Researcher: An aromatic phenylalanine, next to a histidine on one helix, stands out in this site on Toxin Doc from Kitasatospora phosalacinea. Around it lie aliphatic and acidic side chains, and facing it is an 81-residue minibinder.

The target is: MTVHLALDDIVAVTGDEHLVKDAGVLESALHRPQSAMFGVESYPDVWEKAAALADSLANNHPLHDRNKRTAYEAVLLFLHFNDEPFRLPEDPDAPGEHMVAVATHRFAGIPEAAGALRTLLGR

The starting binder is: SKEIKEKIKAFMKLVKDVEKKAEGEDKKKAEKIYNNLSDFLKGKPPKLIARLEILAGYSLMKRFGVPEADNFAELAEEVSQ

The two are predicted to dock like this:
Amino acid sequence: MTVHLALDDIVAVTGDEHLVKDAGVLESALHRPQSAMFGVESYPDVWEKAAALADSLANNHPLHDRNKRTAYEAVLLFLHFNDEPFRLPEDPDAPGEHMVAVATHRFAGIPEAAGALRTLLGR
Amino acid sequence: SKEIKEKIKAFMKLVKDVEKKAEGEDKKKAEKIYNNLSDFLKGKPPKLIARLEILAGYSLMKRFGVPEADNFAELAEEVSQ
């Protein structure tokens, strides 16, 4: 039973409700991890769910600014709400480099992005 | 550090009050925030995660009209140091 983020969680993460550019795009991005077709989840693995969340927040631009930074912090909150252990990287630039890779489509798809996300967070 | 831990315990009591009023996803989030901050007091999650939980809890308290929430407006930054 996965705990999903809502718009208010993103507002809390940003600290600024006025940063939300398009609430509909934001809601769609937040819903993506629970996408299913004929009862089959598109992202059954929690790390794929987190990667799908990050991809949509970073690339669909629901916010005026900070979409990549917010995507990363949302991933951390999502994993923590779902009791998934992880370790923050020691390199302070590694999270940003990962999110640039997401935003510039360097991963072939969500499974590959999820694998990179695990590596980033020591999993 | 002792002062911040006591502030976190007081904040957690308010989160529990929200949990009792809340339903559905808000209730699940309040439960998780409470448990994760309890784990933080035991030294488990990193300060960044505790900061995120405090910000989410504060936002939830404001939405539920908890007037004491304003006493904790700076707690997330205090935990982050």

How do they meet?

Modeller: The binder's second helix lies against the target's V3, H80 and that phenylalanine, F81. Its third helix reaches A12, E73, L76, F86 and L88, and salt bridges run to the target's D8, D9, E73 and D83. All structures and binding effects here are computed estimates that only experiments could confirm.

Researcher: Each step alters the baseline, the best binder so far. Should I expect K29->N with E53->S to leave binding intact, or change it?

Modeller: Change it, for the worse, by prediction, and no reliable pose emerges. In helix 2, K29 lies against the target's V3 and F81 and pairs with D9; in helix 3, E53 rests on the target's H80. Asparagine lacks lysine's reach and charge, but the two replacements can't be judged separately.

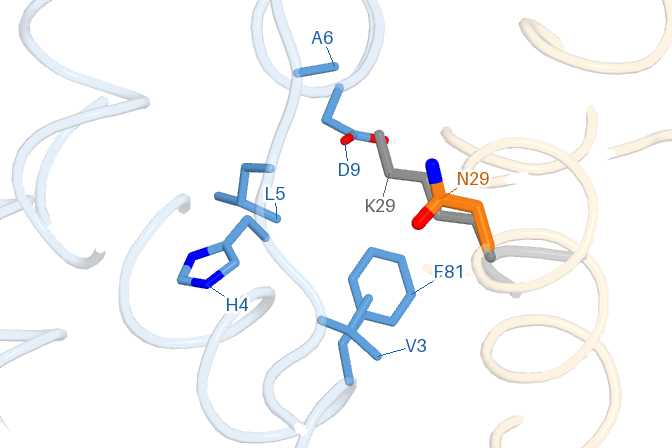
K29->N laid onto the baseline pose near the target's V3, D9 and F81, with the old side chain gray, the new one orange and target residues blue. These views use one predicted model apiece and draw its polar contacts as dashes; the text goes by what most predictions agree on, which may be fewer bonds.

Researcher: Rank E53->K with L55->M against the baseline: which binds more strongly?

Modeller: The baseline is predicted to. The variant has no trustworthy placement. It reverses the charge beside the target's H80 and puts a more flexible chain where L55, in helix 3, meets the target's A12. Either could be responsible.

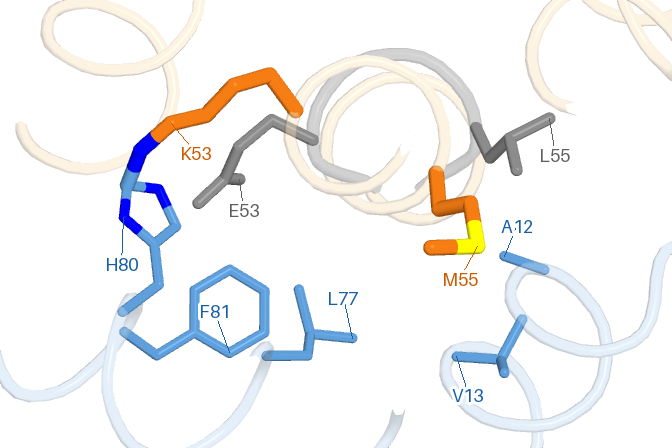
E53->K and L55->M with the target's A12, V13 and H80.

Researcher: Would you keep K29->L with P46->I, or drop it?

Modeller: Either way; predicted binding hardly shifts, so the baseline stays. L29 holds none of lysine's contacts, and I46, in the loop, only grazes the target's L88, where proline sat snugly. The binder also moves: K32 and I33 leave the target's F81 and I49 leaves H80, while K32 gains H80 and R51 and L55 reach V13. Those gains may offset the losses.

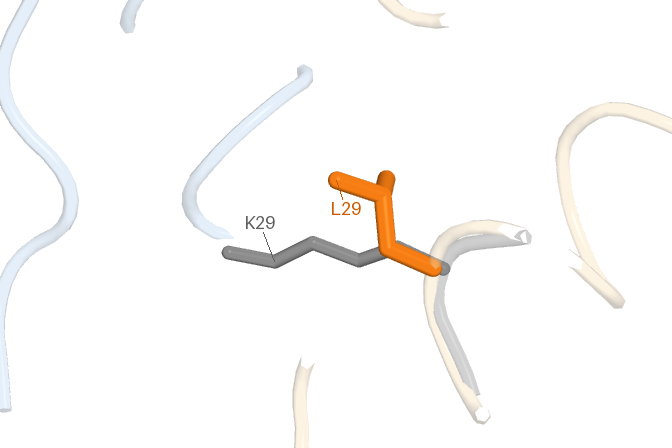
K29->L, with the old binder laid onto the new pose and no target residue close enough to draw.

Researcher: What should I expect from L52->R with E53->Q?

Modeller: A large predicted loss, with no dependable pose. L52, in helix 3, nestles against the target's E73 and L76. Arginine might seem a partner for E73, but it probably brings charge into a spot suited to nonpolar packing. Glutamine's share, beside H80, is unknown.

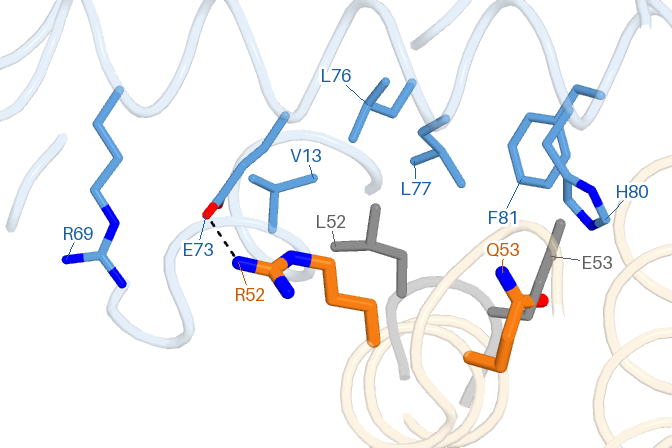
L52->R and E53->Q with the target's E73, L76 and H80.

Researcher: How does K32->Y rank against the baseline?

Modeller: The baseline binds more strongly in the model, and the variant can't be placed with confidence. K32, in helix 2, lays its chain on the target's F81 and forms a salt bridge with D83. A rigid, uncharged ring probably can't serve both neighbours.

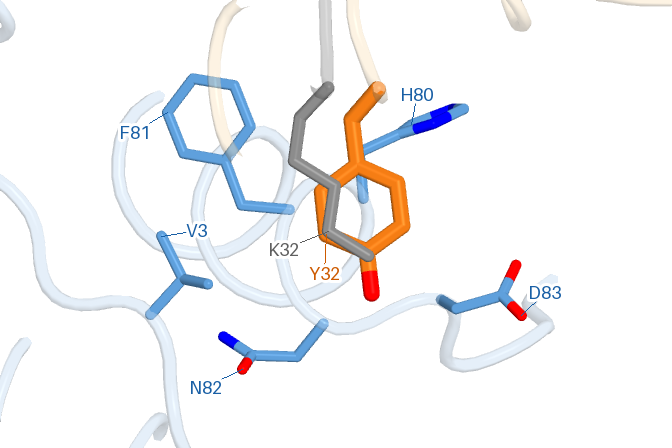
K32->Y with the target's H80, F81 and D83.

Researcher: Keep or drop L52->F with A56->W?

Modeller: Drop it; predicted binding suffers and the pose is uncertain. L52 already fits against the target's E73 and L76, while A56, a helical turn along, has no stable contact. Two large rings may crowd this face of helix 3.

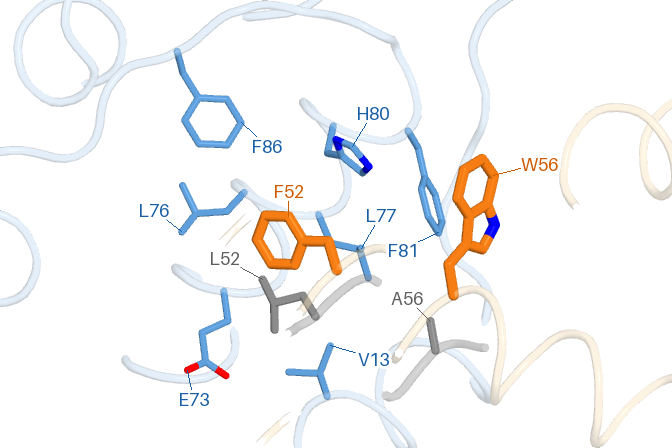
L52->F and A56->W with the target's E73, L76, L77 and H80.

Researcher: Does R63->G leave binding intact?

Modeller: No, it is expected to weaken it, and no convincing pose remains. R63, late in helix 3, forms a salt bridge with the target's D8. Glycine removes the positive charge and tends to loosen helices; either could matter.

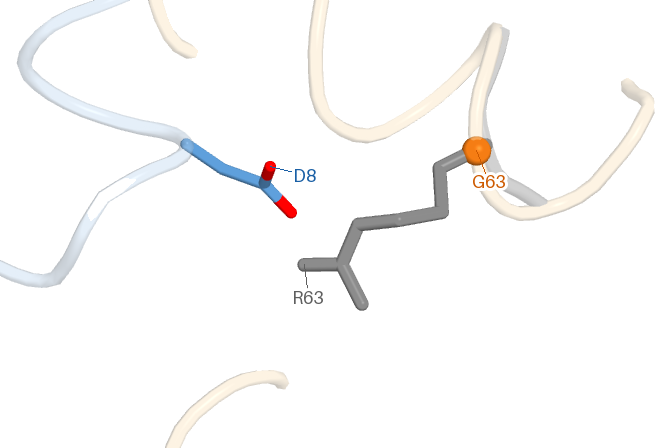
R63->G laid onto the baseline pose beside the target's D8.

Researcher: Rank E25->A with E53->S against the baseline.

Modeller: The variant appears far stronger in the prediction and becomes the baseline. E25, in helix 2, only brushes the target's V3 and H4, and alanine has no lasting contact. S53 sits more lightly on the target's H80 than glutamate does. I49 loses H80, but K32 gains a backbone hydrogen bond to it, and L52 and L55 now reach the target's V13. Shedding two negative charges may suit this acidic site and let the helices settle. Still, E53->S also appears in the weaker pairing with K29->N, so serine alone can't claim the credit.

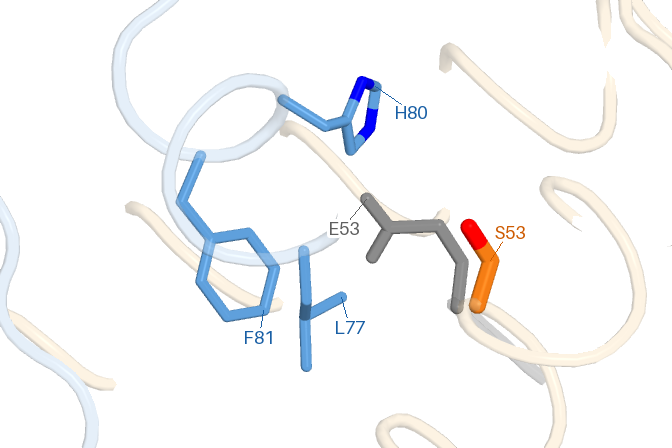
E53->S with the target's L77, H80 and F81.

Researcher: Would you keep I33->N?

Modeller: Drop it; modelled binding suffers badly. I33, in helix 2, presses against the target's F81, whereas asparagine scarcely reaches it. No other replacement is involved, so this is good evidence that the ring wants a hydrophobic partner here.

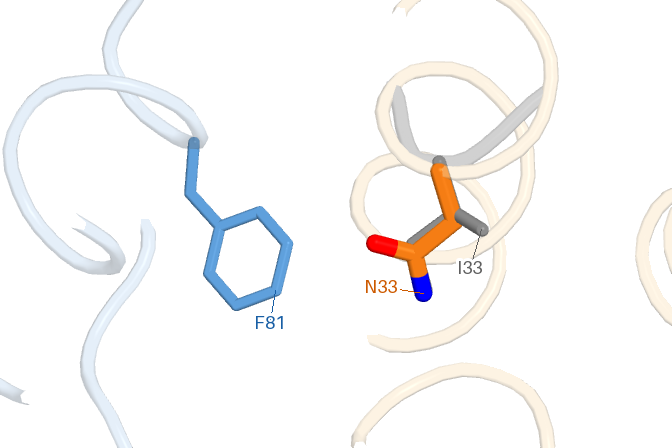
I33->N beside the target's F81.

Researcher: Should L48->A with S59->V change binding?

Modeller: Yes, much for the worse, as computed. L48, early in helix 3, spans the target's L76 and L88; alanine merely skims L88. Farther along, V59 meets the target's D8 and A12 more fully than serine, yet L52 and L55 lose V13. The smaller residue may leave a gap, or valine may prop the helix away.

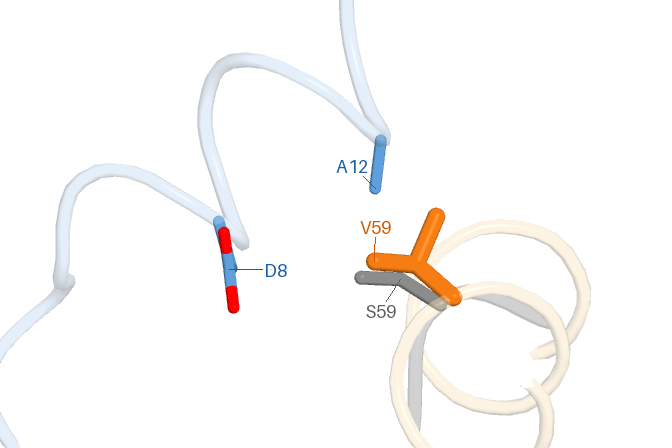
S59->V with the target's D8 and A12.

Researcher: Which binds more strongly, K28->I or the baseline?

Modeller: The variant is predicted to, and it becomes the baseline. Both side chains lie against the target's V3 from helix 2, so there is no new partner. Branched, nonpolar isoleucine plausibly matches valine better than a flexible, charged lysine.

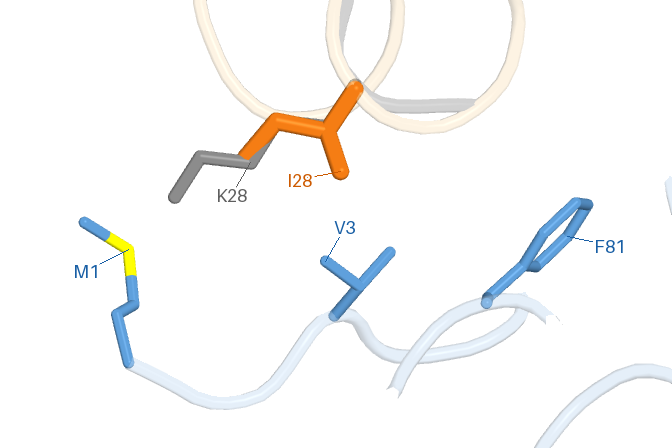
K28->I with the target's M1, V3 and F81.

Researcher: Keep or drop K2->P with I54->V?

Modeller: Drop it; predicted binding falls sharply. Neither position, in helix 1 and helix 3 respectively, has a steady hold on the target before or after. Elsewhere, I49 loses the target's L76 and R63 its bridge to D8. The contacts don't show why, though a change in the binder's own packing is possible.

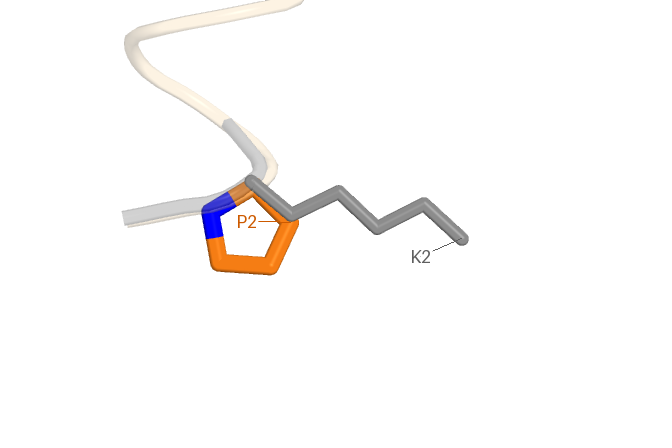
K2->P, with the old binder laid onto the new pose and no target residue near enough to show.

Researcher: What should I expect of I33->G with L48->N?

Modeller: A change much for the worse, the model says. Glycine gives up the target's F81 entirely, and N48 retains L88 but loses L76. Both replacements strip away hydrophobic surface, echoing the earlier losses at these positions, although their shares can't be separated.

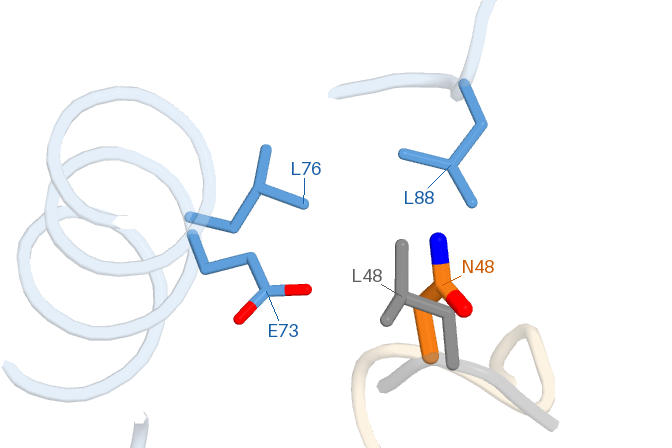
L48->N with the target's E73, L76 and L88.

Researcher: Rank I33->M with L55->F against the baseline.

Modeller: The baseline is far stronger in prediction, and the variant finds no reliable pose. I33 meets the target's F81, and L55 covers A12 and V13. Both new residues are hydrophobic, so shape probably matters too: methionine lacks isoleucine's branch, and phenylalanine may be too broad.

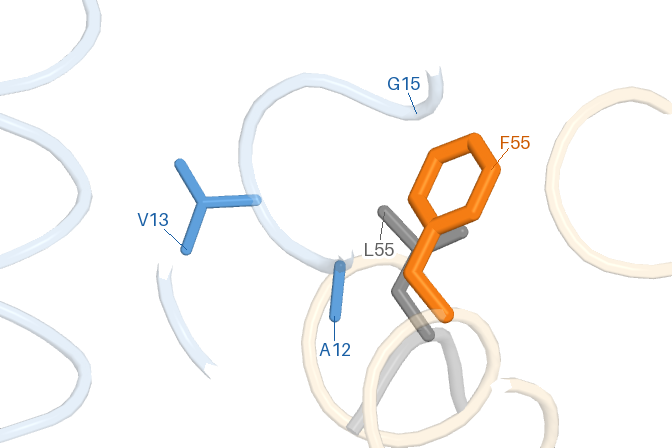
L55->F with the target's A12, V13 and G15.

Researcher: Would you keep K32->R with R63->K?

Modeller: Keep it; predicted binding improves, making this the baseline. R32 preserves the backbone hydrogen bond to the target's H80 and the packing against H80, F81 and D83. It trades the D83 salt bridge for a hydrogen bond to F81's backbone, a natural job for arginine's guanidinium group. K63 stays positive but only grazes the target's D8, so that bridge appears dispensable. The new hydrogen bond may explain the gain, though neither replacement is isolated.

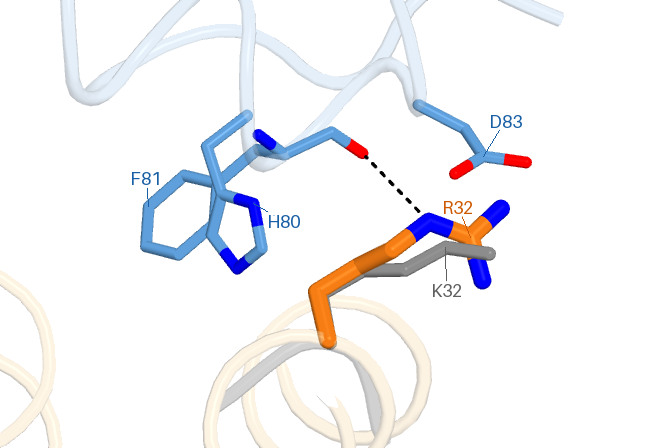
K32->R with the target's H80, F81 and D83.

Researcher: Will R32->W with N36->Y leave binding intact?

Modeller: No, it is predicted to get much worse. W32 keeps the backbone hydrogen bond to the target's H80 and still contacts F81 and D83, but loses the packing on H80 and the bond to F81's backbone. Y36, a turn along helix 2, meets H80 as asparagine does. R51 gains a salt bridge with the target's E73, evidently not enough. As with tyrosine, a ring at 32 seems a poor substitute for a long basic chain.

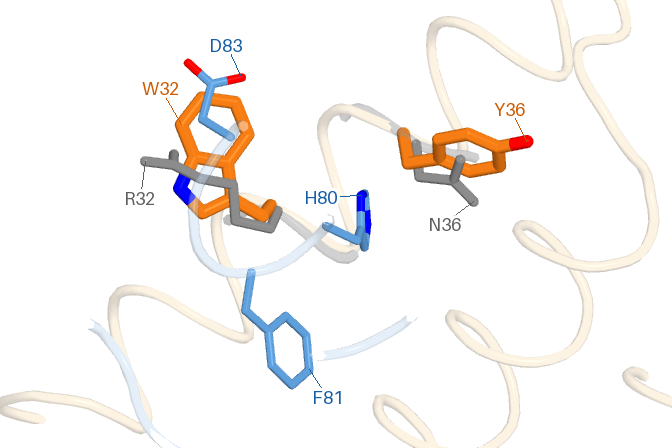
R32->W and N36->Y with the target's H80, F81 and D83.

Researcher: How does R51->M with K63->F rank?

Modeller: The baseline binds far more strongly, by prediction. R51, in helix 3, sits near the like-charged R69 of the target; methionine removes that pairing but makes no stable contact. F63, like lysine, just brushes the target's D8. The contacts explain little, though losing positive charge near an acidic surface could cost something.

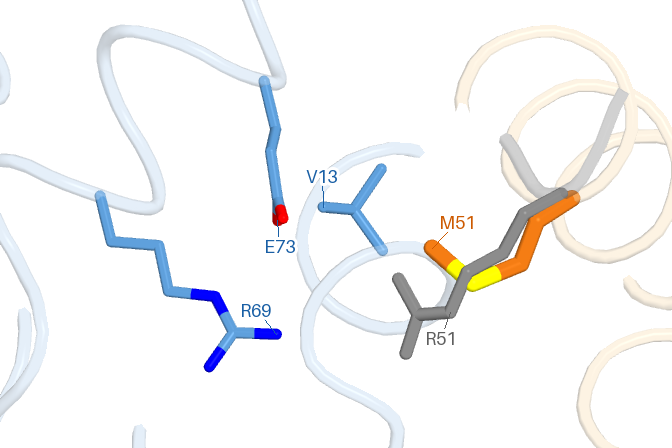
R51->M with the target's V13, R69 and E73.

Researcher: Keep or drop K29->F with R32->Q?

Modeller: Drop it; computed binding suffers heavily, and the pose becomes unreliable. In the baseline, K29 lies along the target's V3 and F81, hydrogen bonds to H4's backbone and pairs with D9, while R32 grips the stretch from H80 to D83. Phenylalanine can't make those polar links and glutamine is shorter than arginine, so both holds probably weaken.

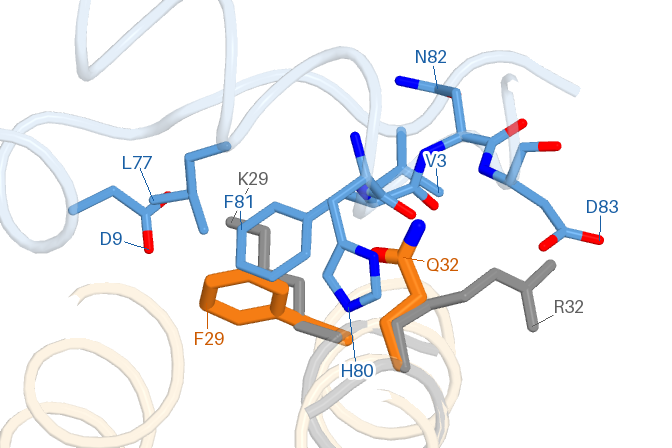
K29->F and R32->Q laid onto the baseline pose near the target's V3, D9, H80, F81 and D83.

Researcher: Should I expect R51->L to leave binding intact, or change it?

Modeller: Leave it about intact, by prediction, so the baseline stays. Leucine ends the like-charge approach to the target's R69 but finds no steady partner. Arginine therefore seems optional here, which points to K63->F as the likelier cause of the earlier loss with R51->M, although methionine isn't leucine.

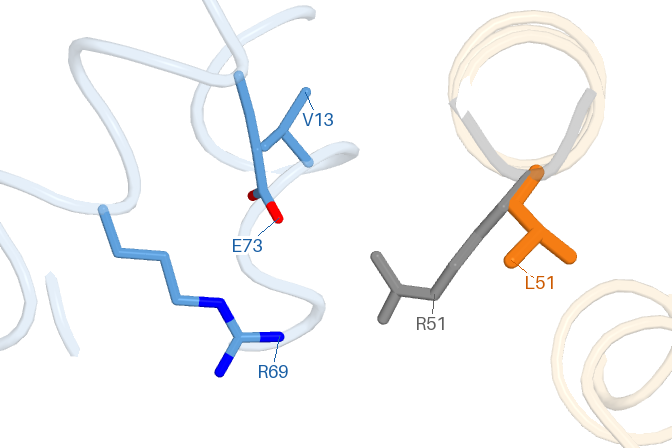
R51->L with the target's V13, R69 and E73.

Researcher: Which design comes out best overall?

Modeller: The one carrying E25->A, K28->I, K32->R, E53->S and R63->K. It is predicted to bind far better than the start, with a confidently modelled interface.

Its sequence is: SKEIKEKIKAFMKLVKDVEKKAEGADKIKAERIYNNLSDFLKGKPPKLIARLSILAGYSLMKKFGVPEADNFAELAEEVSQ

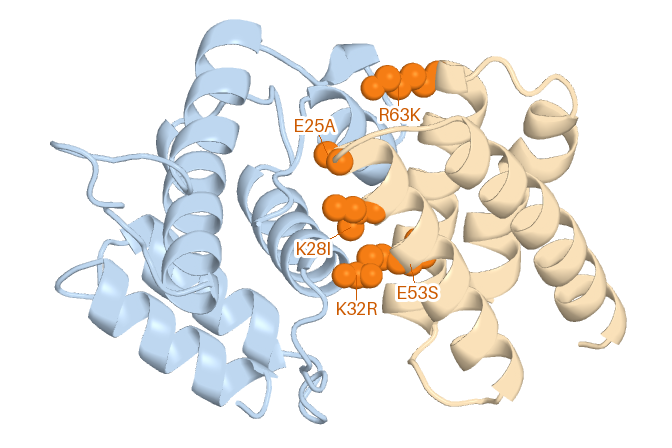
The final complex, with the target pale blue, the binder pale orange and side chains that differ from the start as orange spheres.

Researcher: So what does this target want from a binder?

Modeller: The predictions favor branched hydrophobic side chains on its nonpolar patches. In binder helix 2, that means I33 against the target's F81 and I28 against V3. In helix 3, it means L48 against L76 and L88, L52 against V13, E73 and L76, and L55 against A12 and V13. The binder's I49 and A56 add contact with the target's L76, F86 and L77.

They also favor long basic side chains at the edges: binder R32 along the target's H80, F81 and D83, and K29 toward D9, although one shifted pose does without it. A positive residue at binder position 63 seems useful even without a firm salt bridge, while 51 tolerates leucine. Small neutral residues at 25 and 53 are favored as a pair.

They argue against small or polar residues at binder positions 33 and 48, aromatic rings at 32, and glycine at 63. Charge at 52 and extra bulk at 52, 55 or 56 also look unfavorable, though that evidence, like the evidence at 48, comes only from paired replacements.